# Designing an antibody Fv against a Colwellia OmpR/PhoB-type domain

The surface covered by this antibody Fv joins a helical face, a short strand near the N-terminus and the loops around them. It belongs to an OmpR/PhoB-type domain-containing protein from Colwellia.

Target sequence: MLISDKIIIADVEIFPGSREVYCCNRLVTLTGLEFNLLWLLMSDFPQLVTRESIAEHIFKRSLVESNRSINMHISAIRKKLLVNTDKSRIKTFRGEGYVF

Starting Fv: VH: QITLKESGPTLVKPTQTLTLTCTVSGFDLTFYAVHWIRQPPGKALEWLGVIRPFGNTSYNAAFMSRLTITKDNSKNQVVLTMNNMDPVDTATYYCARDSFSYQALDYWGQGTLVTVSS VL: DIQMTQSPSSLSASVGDRVTITCKASQDIYKTLAWYQQKPGKAPKLLIYDATSRATGVPDRFSGSGYGTDFTFTISSLQPEDIATYFCQQGFYAQWTFGQGTKLEIK

Predicted starting complex, target first:
């Protein structure tokens, strides 16, 4: 993997090799789990990522155990991606999952 | 050097389960998705499914009831399991690496012919 | 699921000819279209990704165009080594789809 390899969707860029995220060309600081969750959502774009998939593949726990963590991490990512804009980048499908 | 190589049985009887292993080298399964594609003799390519860096999968709806893709990142192996094989499943099976960002298959294995017959 | 329809199914052309193959998607796939070359007995080889971008090491005579549902693959001057079957592929949706292929022969 090249350190410059990236996924770009609209004004958000993610670099899994260097573990950096930019929004509107400005660096966004994410925790490790926030980064992995954003990476999952962006790599599966435009597909819905289910809450079950997030629980299994990001948190490595059952959905019941992960519910609060999923909500908290999605909320944190949303806030951090809104630093330069009012546009939400993550759409919620209540009870089902998320689409970047 | 990036390589993928399919291995497993070349002859399977009807109703048996096929297990194929894709061994990869030169790239990391924690960063790249791997797909399985098959091609019946003389026919078109048929996408079977994908396993992504985090282990999440998507499958061709026509096969999803009998198809499972798993992986072991540390062993550089991706495994295809296909239940209830039938003679119509006779095909060359390929594993291939997804590009990082442009949804295309940039490196392919040589493929392995699997014949399903009594 | 998404149907990818290639035209023609086969064609025969002379060395030096311009060859054009089309691929139609049943739904909008934007630019998410790849073209592959497959020689007899070999695995496919990626030629074009993102509808228009050549993969590394692919000769300039290979090109692609289009956006949305209608895509074109062109060989500007056919060479003897270009005998192959050509496939398009969409990767926009979770279930990927290949076209049925176009078999290219030299007269």
């Amino acid at each position: 993997m090249l350190i410059s390899d990236k996924i770009i969707i609209a004004d958000v860029e993610i670099f899994p090799g260097s573990r950096e995220v930019y929004c509107c060309n400005r660096l966004v600081t994410l925790t490790g789990l926030e980064f992995n969750l954003l990476w999952l959502l962006m790599s599966d774009f435009p597909q819905l990522v289910t809450r079950e998939s997030i629980a299994e593949h990001i948190f490595k726990r059952s959905l019941v155990e992960s519910n609060r963590s999923i909500n908290m991490h999605i909320s944190a990512i949303r806030k951090k991606l809104l630093v330069n804009t009012d546009k939400s980048r993550i759409k919620t499908f209540r009870g089902e999952g998320y689409v970047f | 050097q990036i390589t993928l190589k399919e291995s497993g049985p070349t002859l399977v009887k009807p109703t048996q389960t096929l297990t194929l292993t894709c061994t990869v080298s030169g790239f990391d399964l924690t960063f790249y998705a791997v797909h399985w594609i098959r091609q019946p003799p003389g026919k078109a390519l048929e996408w079977l499914g994908v396993i992504r860096p985090f282990g999440n999968t998507s499958y061709n709806a026509a096969f999803m009831s009998r198809l499972t893709i798993t992986k072991d990142n540390s062993k550089n192996q991706v495994v295809l399991t296909m239940n209830n094989m039938d003679p119509v499943d006779t095909a060359t099976y390929y594993c291939a690496r997804d590009s990082f960002s442009y949804q295309a298959l940039d490196y392919w294995g040589q493929g392995t012919l699997v014949t399903v017959s009594s | 699921d998404i149907q990818m329809t290639q035209s023609p199914s086969s064609l025969s052309a002379s060395v030096g000819d311009r060859v054009t193959i089309t691929c139609k998607a049943s739904q909008d796939i934007y630019k998410t279209l790849a073209w592959y070359q497959q020689k007899p007995g070999k695995a496919p080889k990626l030629l074009i990704y993102d509808a228009t971008s050549r993969a590394t090491g692919v000769p300039d005579r290979f090109s692609g165009s289009g956006y949305g549902t209608d895509f074109t693959f062109t060989i500007s001057s056919l060479q003897p080594e270009d005998i192959a079957t050509y496939f398009c592929q969409q990767g926009f949706y979770a279930q990927w789809t290949f076209g049925q292929g176009t078999k290219l022969e030299i007269k």

Binder residues are marked HC (heavy chain) or LC (light chain), and unmarked residues belong to the target. Numbering is sequential along each chain and follows no antibody scheme. The structures and effects on binding are a prediction model's presumably reasonable guesses, and none has been measured. Each design is made from, and compared with, the best so far, called the working design.

## The binding loops around target Trp39 and Pro46

What happens with HC Ser101 to Ile and LC Phe92 to Leu together?

Prediction: This design ranks far lower than the starting Fv, which remains the working design. Originally, HC Ser101 in CDR-H3 only grazes Lys6, while LC Phe92 in CDR-L3 rests against Pro46. The altered Fv cannot be placed reliably on the target, so its contacts are unknown. Crowding by the branched isoleucine and loss of the aromatic ring are both possible causes.

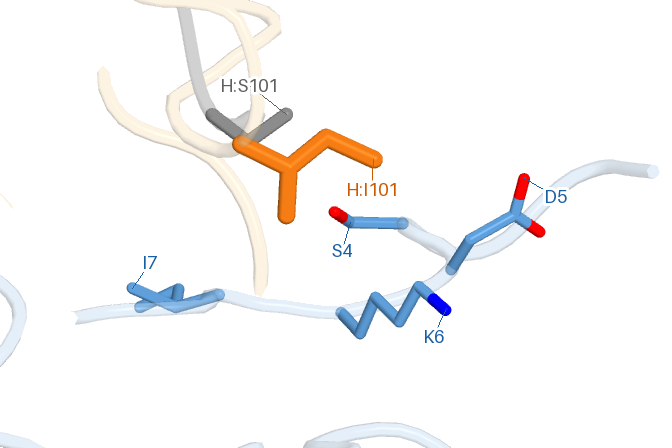
HC Ser101 to Ile, with the old side chain in gray, the new one in orange and target Ser4, Asp5, Lys6 and Ile7 in blue. The close-ups each come from a single predicted structure, whose polar contacts are dashed; the discussion ignores those that don't recur across predictions.

How does HC Pro53 to Val fare in CDR-H2?

Prediction: The substitution is predicted to be beneficial and enters the working design. Proline scarcely reaches Trp39, whereas valine packs against it, plausibly giving the indole ring a better nonpolar partner. Elsewhere, HC Arg52 gains a hydrogen bond to Gln47 and HC Tyr32 loses one to Asp5.

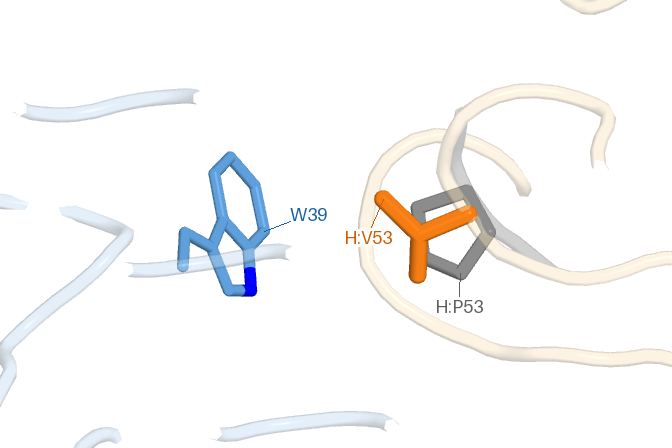
HC Pro53 to Val beside target Trp39.

What follows from HC Phe31 to Ser in CDR-H1?

Prediction: This design is expected to be a much weaker binder and is set aside. The phenylalanine lies against Pro16, Gly17 and Trp39, bridging a loop and a helix. With serine, no dependable binding arrangement emerges. A small polar side chain probably cannot replace the ring's broad nonpolar surface.

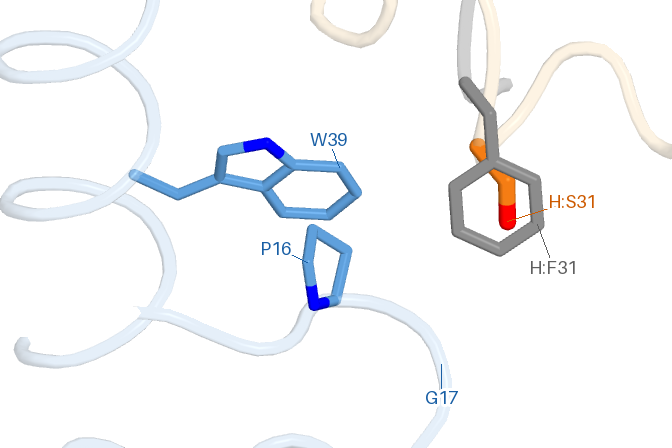
HC Phe31 to Ser with target Pro16, Gly17 and Trp39.

## CDR-L3 and the target loop from Phe45 to Gln47

What does LC Ala94 to Ser do?

Prediction: It is predicted to be neutral, so alanine stays. Both side chains sit against Gln47, and the added hydroxyl appears to find no new partner.

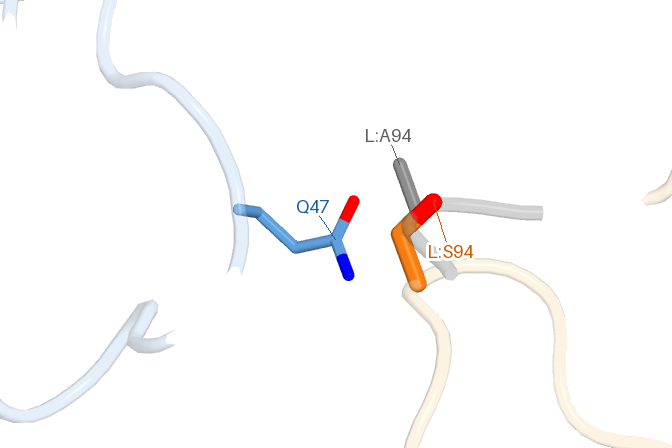
LC Ala94 to Ser next to target Gln47.

How do HC Arg97 to Ser and LC Phe92 to Ser fare as a pair?

Prediction: The pair underperforms badly in silico and is dropped. The new complex is too uncertain to interpret. In the working design, LC Phe92 covers Pro46, which serine would do poorly. HC Arg97 has no consistent target contact, but it may support CDR-H3 from the loop's base, so either substitution could be responsible.

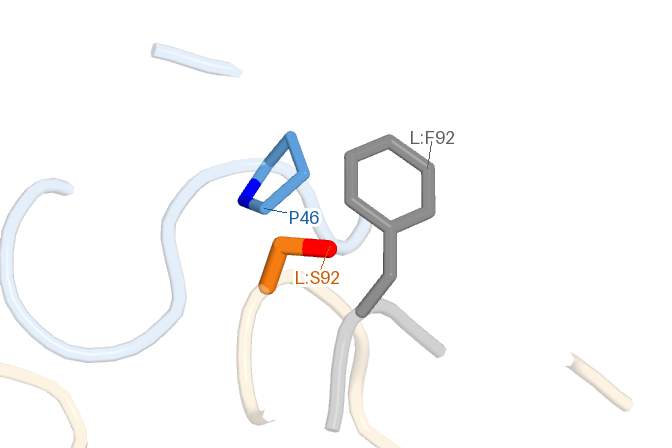
LC Phe92 to Ser near target Pro46.

What is the effect of LC Gly91 to Leu with LC Phe92 to Trp?

Prediction: The design ranks higher, and both substitutions are carried forward. Where phenylalanine met Pro46, the larger tryptophan spans Phe45 and Pro46 and makes a backbone hydrogen bond with Gln47. LC Gly91 brushed Gln47, but its replacement has no lasting contact. HC Arg52 now packs against Asp44, while it and the LC Tyr93 backbone lose their hydrogen bonds to Gln47. Wider aromatic coverage is a likely explanation, although the two substitutions cannot be separated here.

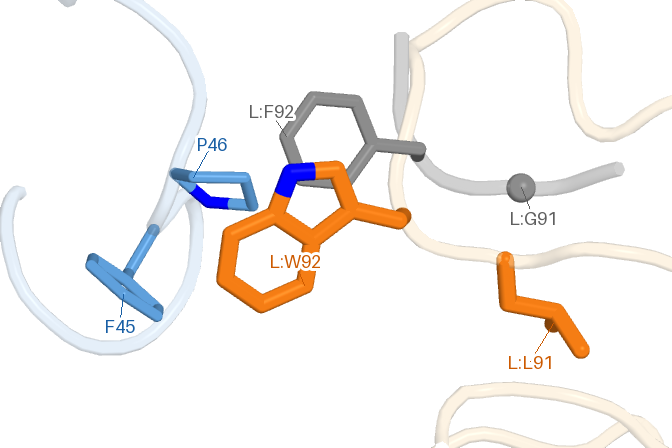
LC Gly91 to Leu and LC Phe92 to Trp with target Phe45 and Pro46.

## CDR-H3 and the target's N-terminal strand

What comes of HC Phe100 to Leu together with LC Leu91 to Gly?

Prediction: This combination outperforms the working design by a wide margin in silico and replaces it. The phenylalanine touched Met1, Asp5, Lys6, Ile7 and Pro16, whereas leucine keeps only Ile7. The restored LC Gly91 lightly touches Pro46, where LC Leu91 had no regular partner.

The neighbouring contacts also shift. HC Phe31 and HC Tyr32 leave Met1 for Asp5, HC Phe31 picks up Gly17, and HC Arg52 loses its salt bridge with Asp44. Leucine may fit the strand more comfortably, or glycine may relax CDR-L3. Either way, a longer list of contacts need not mean a better design.

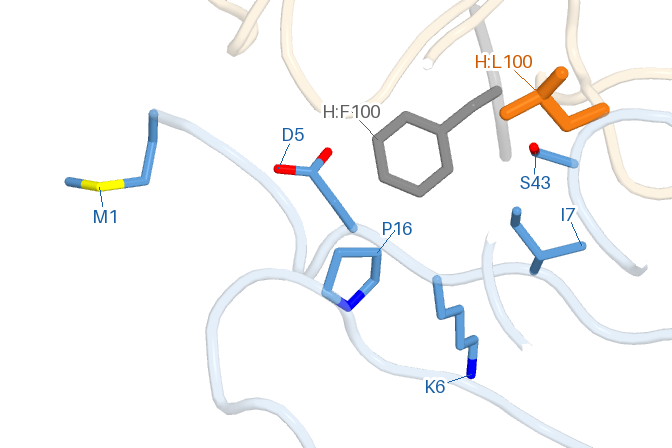
HC Phe100 to Leu among target Met1, Asp5, Lys6, Ile7, Pro16 and Ser43.

Where does HC Asn56 to Ser plus HC Ser101 to Met rank?

Prediction: It ranks far lower, and neither substitution is kept. HC Ser56 preserves the asparagine's hydrogen bond to Asp44. HC Met101 lies against Lys6 and Ile8 but gives up the serine's hydrogen bond to the Ile8 backbone. HC Phe31 also loses Asp5 and Gly17, and HC Gln103 loses Phe45. This pattern suggests that the longer side chain at HC position 101 disturbs the fit, though its role is not isolated.

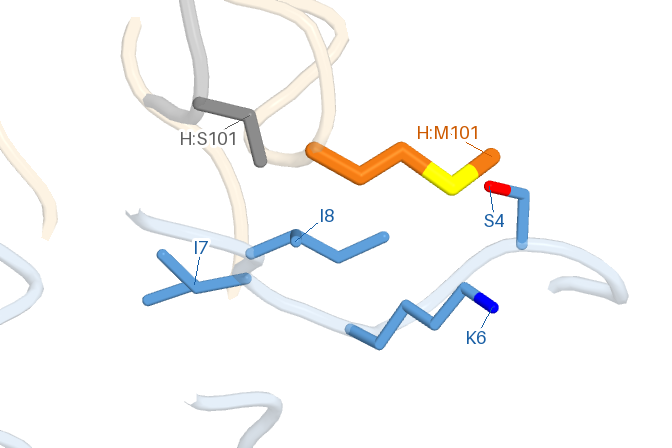
HC Ser101 to Met alongside target Ser4, Lys6, Ile7 and Ile8.

## The helical face and the rim of the interface

How does the design respond to HC Gly26 to Gln and HC Phe54 to Tyr?

Prediction: Together they are predicted to impair binding and are not retained. Tyrosine keeps the ring's contacts with Trp39, Leu40, His57 and Ile58, along with the backbone hydrogen bond to His57, and adds a hydrogen bond to the Asn36 backbone. In CDR-H1, glutamine loses the glycine's faint contact with Leu2. These contacts do not explain the decline, which might reflect the cost of burying a hydroxyl or of losing glycine's flexibility.

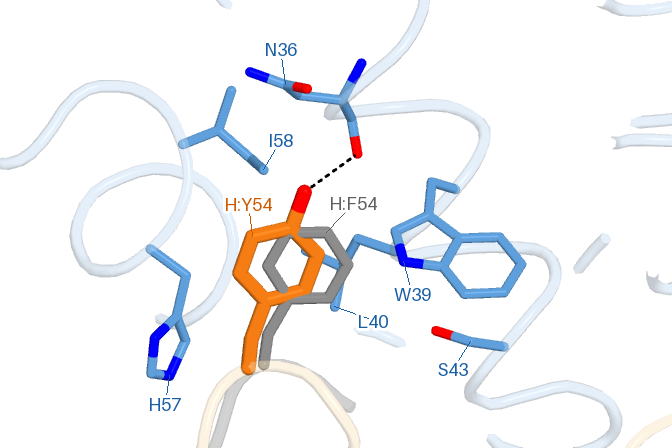
HC Phe54 to Tyr with target Asn36, Trp39, Leu40, Ser43, His57 and Ile58.

What about HC Thr30 to Phe with LC Ala94 to His?

Prediction: The ranking is essentially unchanged, so the working design stands. HC Phe30 leans on Trp39, which threonine hardly reached. LC His94 keeps the backbone hydrogen bond to Gln47 and adds packing against it. The extra contact brings no evident advantage, perhaps because these positions remain partly exposed.

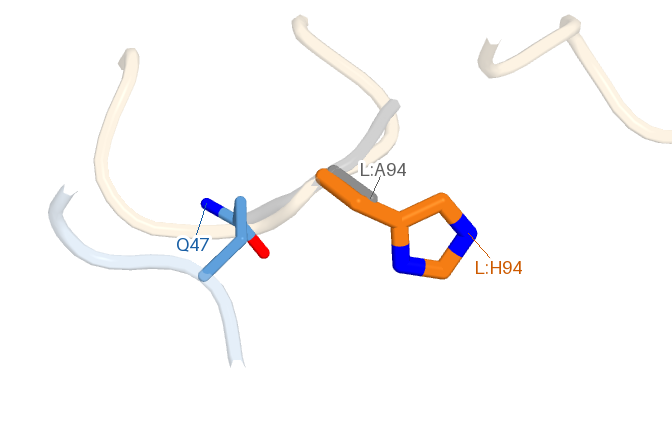
LC Ala94 to His beside target Gln47.

What results from HC Asn56 to Ile and LC Tyr93 to Thr?

Prediction: Binding is expected to stay about the same, and neither substitution is adopted. Isoleucine trades the hydrogen bond to Asp44 for packing against His57. At LC position 93, both residues only skim Gln47. The asparagine's hydrogen bond therefore looks replaceable, possibly because the new contact compensates.

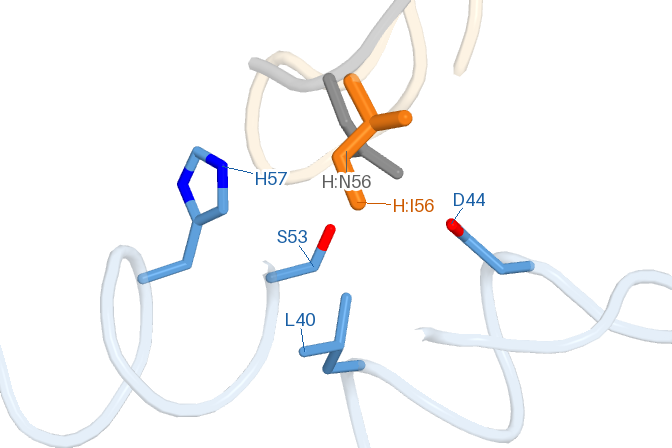
HC Asn56 to Ile near target Leu40, Asp44, Ser53 and His57.

## The CDR3 loops from target Ile7 across to Pro46

How do HC Gln103 to Met and LC Ala94 to Tyr affect the design?

Prediction: The pair is predicted to be strongly deleterious and is discarded. In CDR-H3, glutamine contacts Phe45 and Pro46, but methionine retains only Phe45. LC Tyr94 preserves the backbone hydrogen bond to Gln47.

Farther away, HC Arg52 regains its Asp44 salt bridge, HC Phe54 reaches Asn36 and HC Asn56 meets His57, while HC Phe31 loses Asp5 and HC Val53 loses Ser43. Such scattered changes suggest that the Fv settles less favorably, and either substitution could cause that.

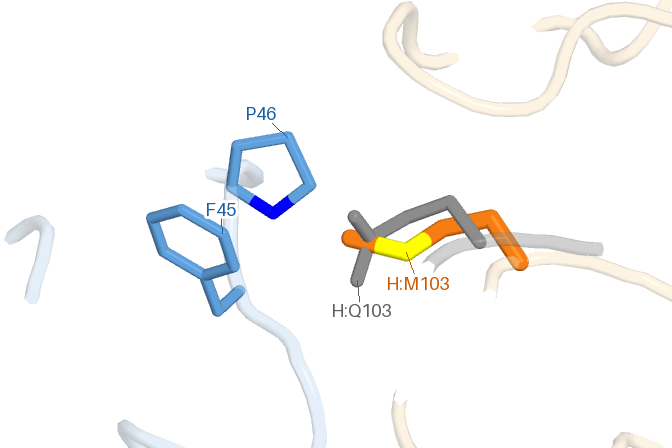
HC Gln103 to Met with target Phe45 and Pro46.

What does LC Trp92 to Ser do on its own?

Prediction: The design underperforms in silico, so tryptophan remains. Serine makes only glancing contact with Pro46, and the backbone hydrogen bond to Gln47 disappears. This single substitution supports the idea that a large ring both covers the proline and helps position the CDR-L3 backbone.

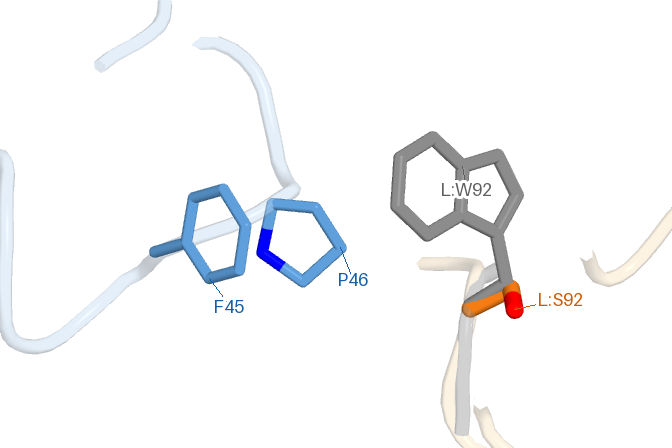
LC Trp92 to Ser next to target Phe45 and Pro46.

What happens when HC Arg52 to Asn accompanies HC Gln103 to Trp?

Prediction: A far weaker binder is expected, and the working design is unchanged. The original side chains rest against Asp44 and against Phe45 and Pro46, respectively, but the variant yields no trustworthy placement. Asparagine removes a positive charge beside an acidic residue, and tryptophan may be too bulky for the glutamine's space. Either or both could matter.

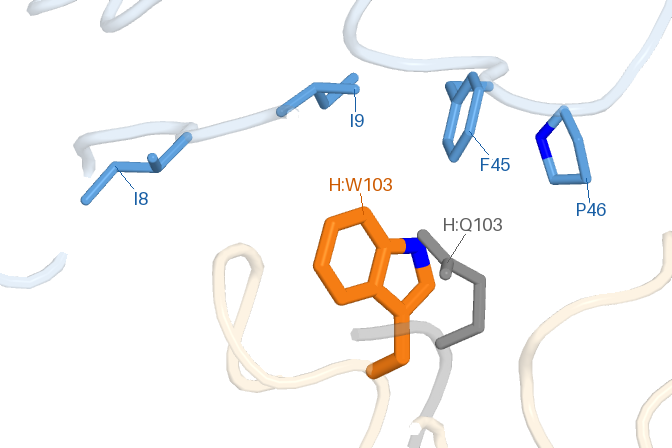
HC Gln103 to Trp among target Ile8, Ile9, Phe45 and Pro46.

How does HC Leu100 to Met compare?

Prediction: It ranks about level with the working design, which keeps leucine. Methionine maintains the contact with Ile7 and extends to Ser43. The site seems to accept either aliphatic side chain, with little reward for the extra reach.

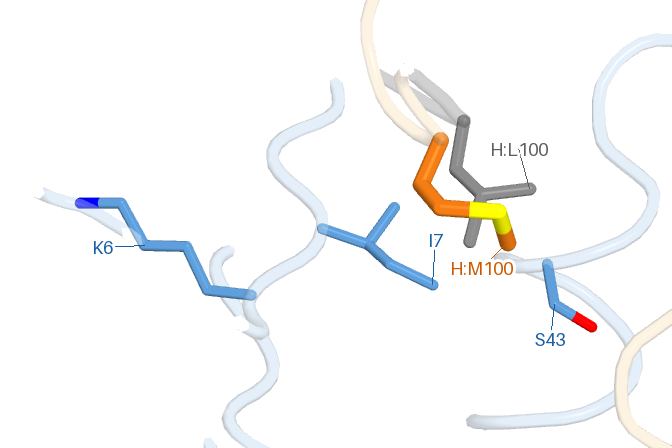
HC Leu100 to Met with target Lys6, Ile7 and Ser43.

## The whole interface

The best design overall carries HC Pro53 to Val, HC Phe100 to Leu and LC Phe92 to Trp, with LC Gly91 back as it began. It ranks far higher than the starting Fv, and its interface is modelled with confidence.

Final Fv: VH: QITLKESGPTLVKPTQTLTLTCTVSGFDLTFYAVHWIRQPPGKALEWLGVIRVFGNTSYNAAFMSRLTITKDNSKNQVVLTMNNMDPVDTATYYCARDSLSYQALDYWGQGTLVTVSS VL: DIQMTQSPSSLSASVGDRVTITCKASQDIYKTLAWYQQKPGKAPKLLIYDATSRATGVPDRFSGSGYGTDFTFTISSLQPEDIATYFCQQGWYAQWTFGQGTKLEIK

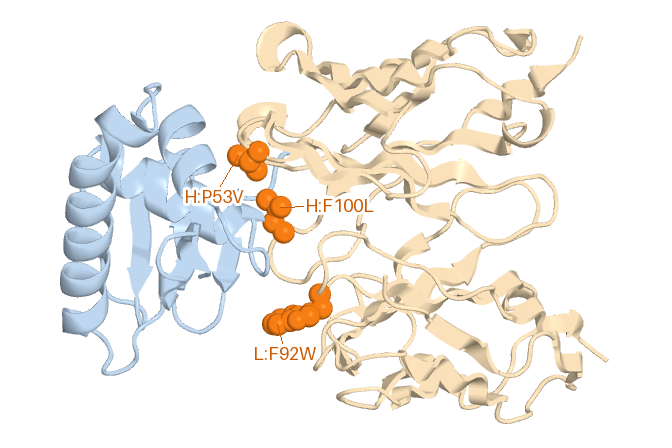
The final complex, with the target in pale blue, the binder in pale orange and the side chains that differ from the start as orange spheres.

On the helical face, the predictions favor nonpolar coverage of Trp39 by an aromatic HC Phe31, a compact HC Val53 and HC Phe54, which also meets Leu40, His57 and Ile58. Along the strand, they favor leucine or methionine at HC position 100 against Ile7, beside a small HC Ser101 that hydrogen bonds to the Ile8 backbone. Around Phe45 and Pro46, they favor the large ring of LC Trp92 together with HC Gln103, while HC Arg52 stays next to Asp44.

HC positions 30 and 56 and LC positions 93 and 94 tolerate some variation without predicted gain. The clearest thing to avoid is serine in place of the ring at HC position 31 or LC position 92. Bulkier residues at HC position 101, tyrosine at HC position 54 and replacements for HC Arg52, HC Arg97 or HC Gln103 also look unfavorable, although that evidence comes only from paired substitutions.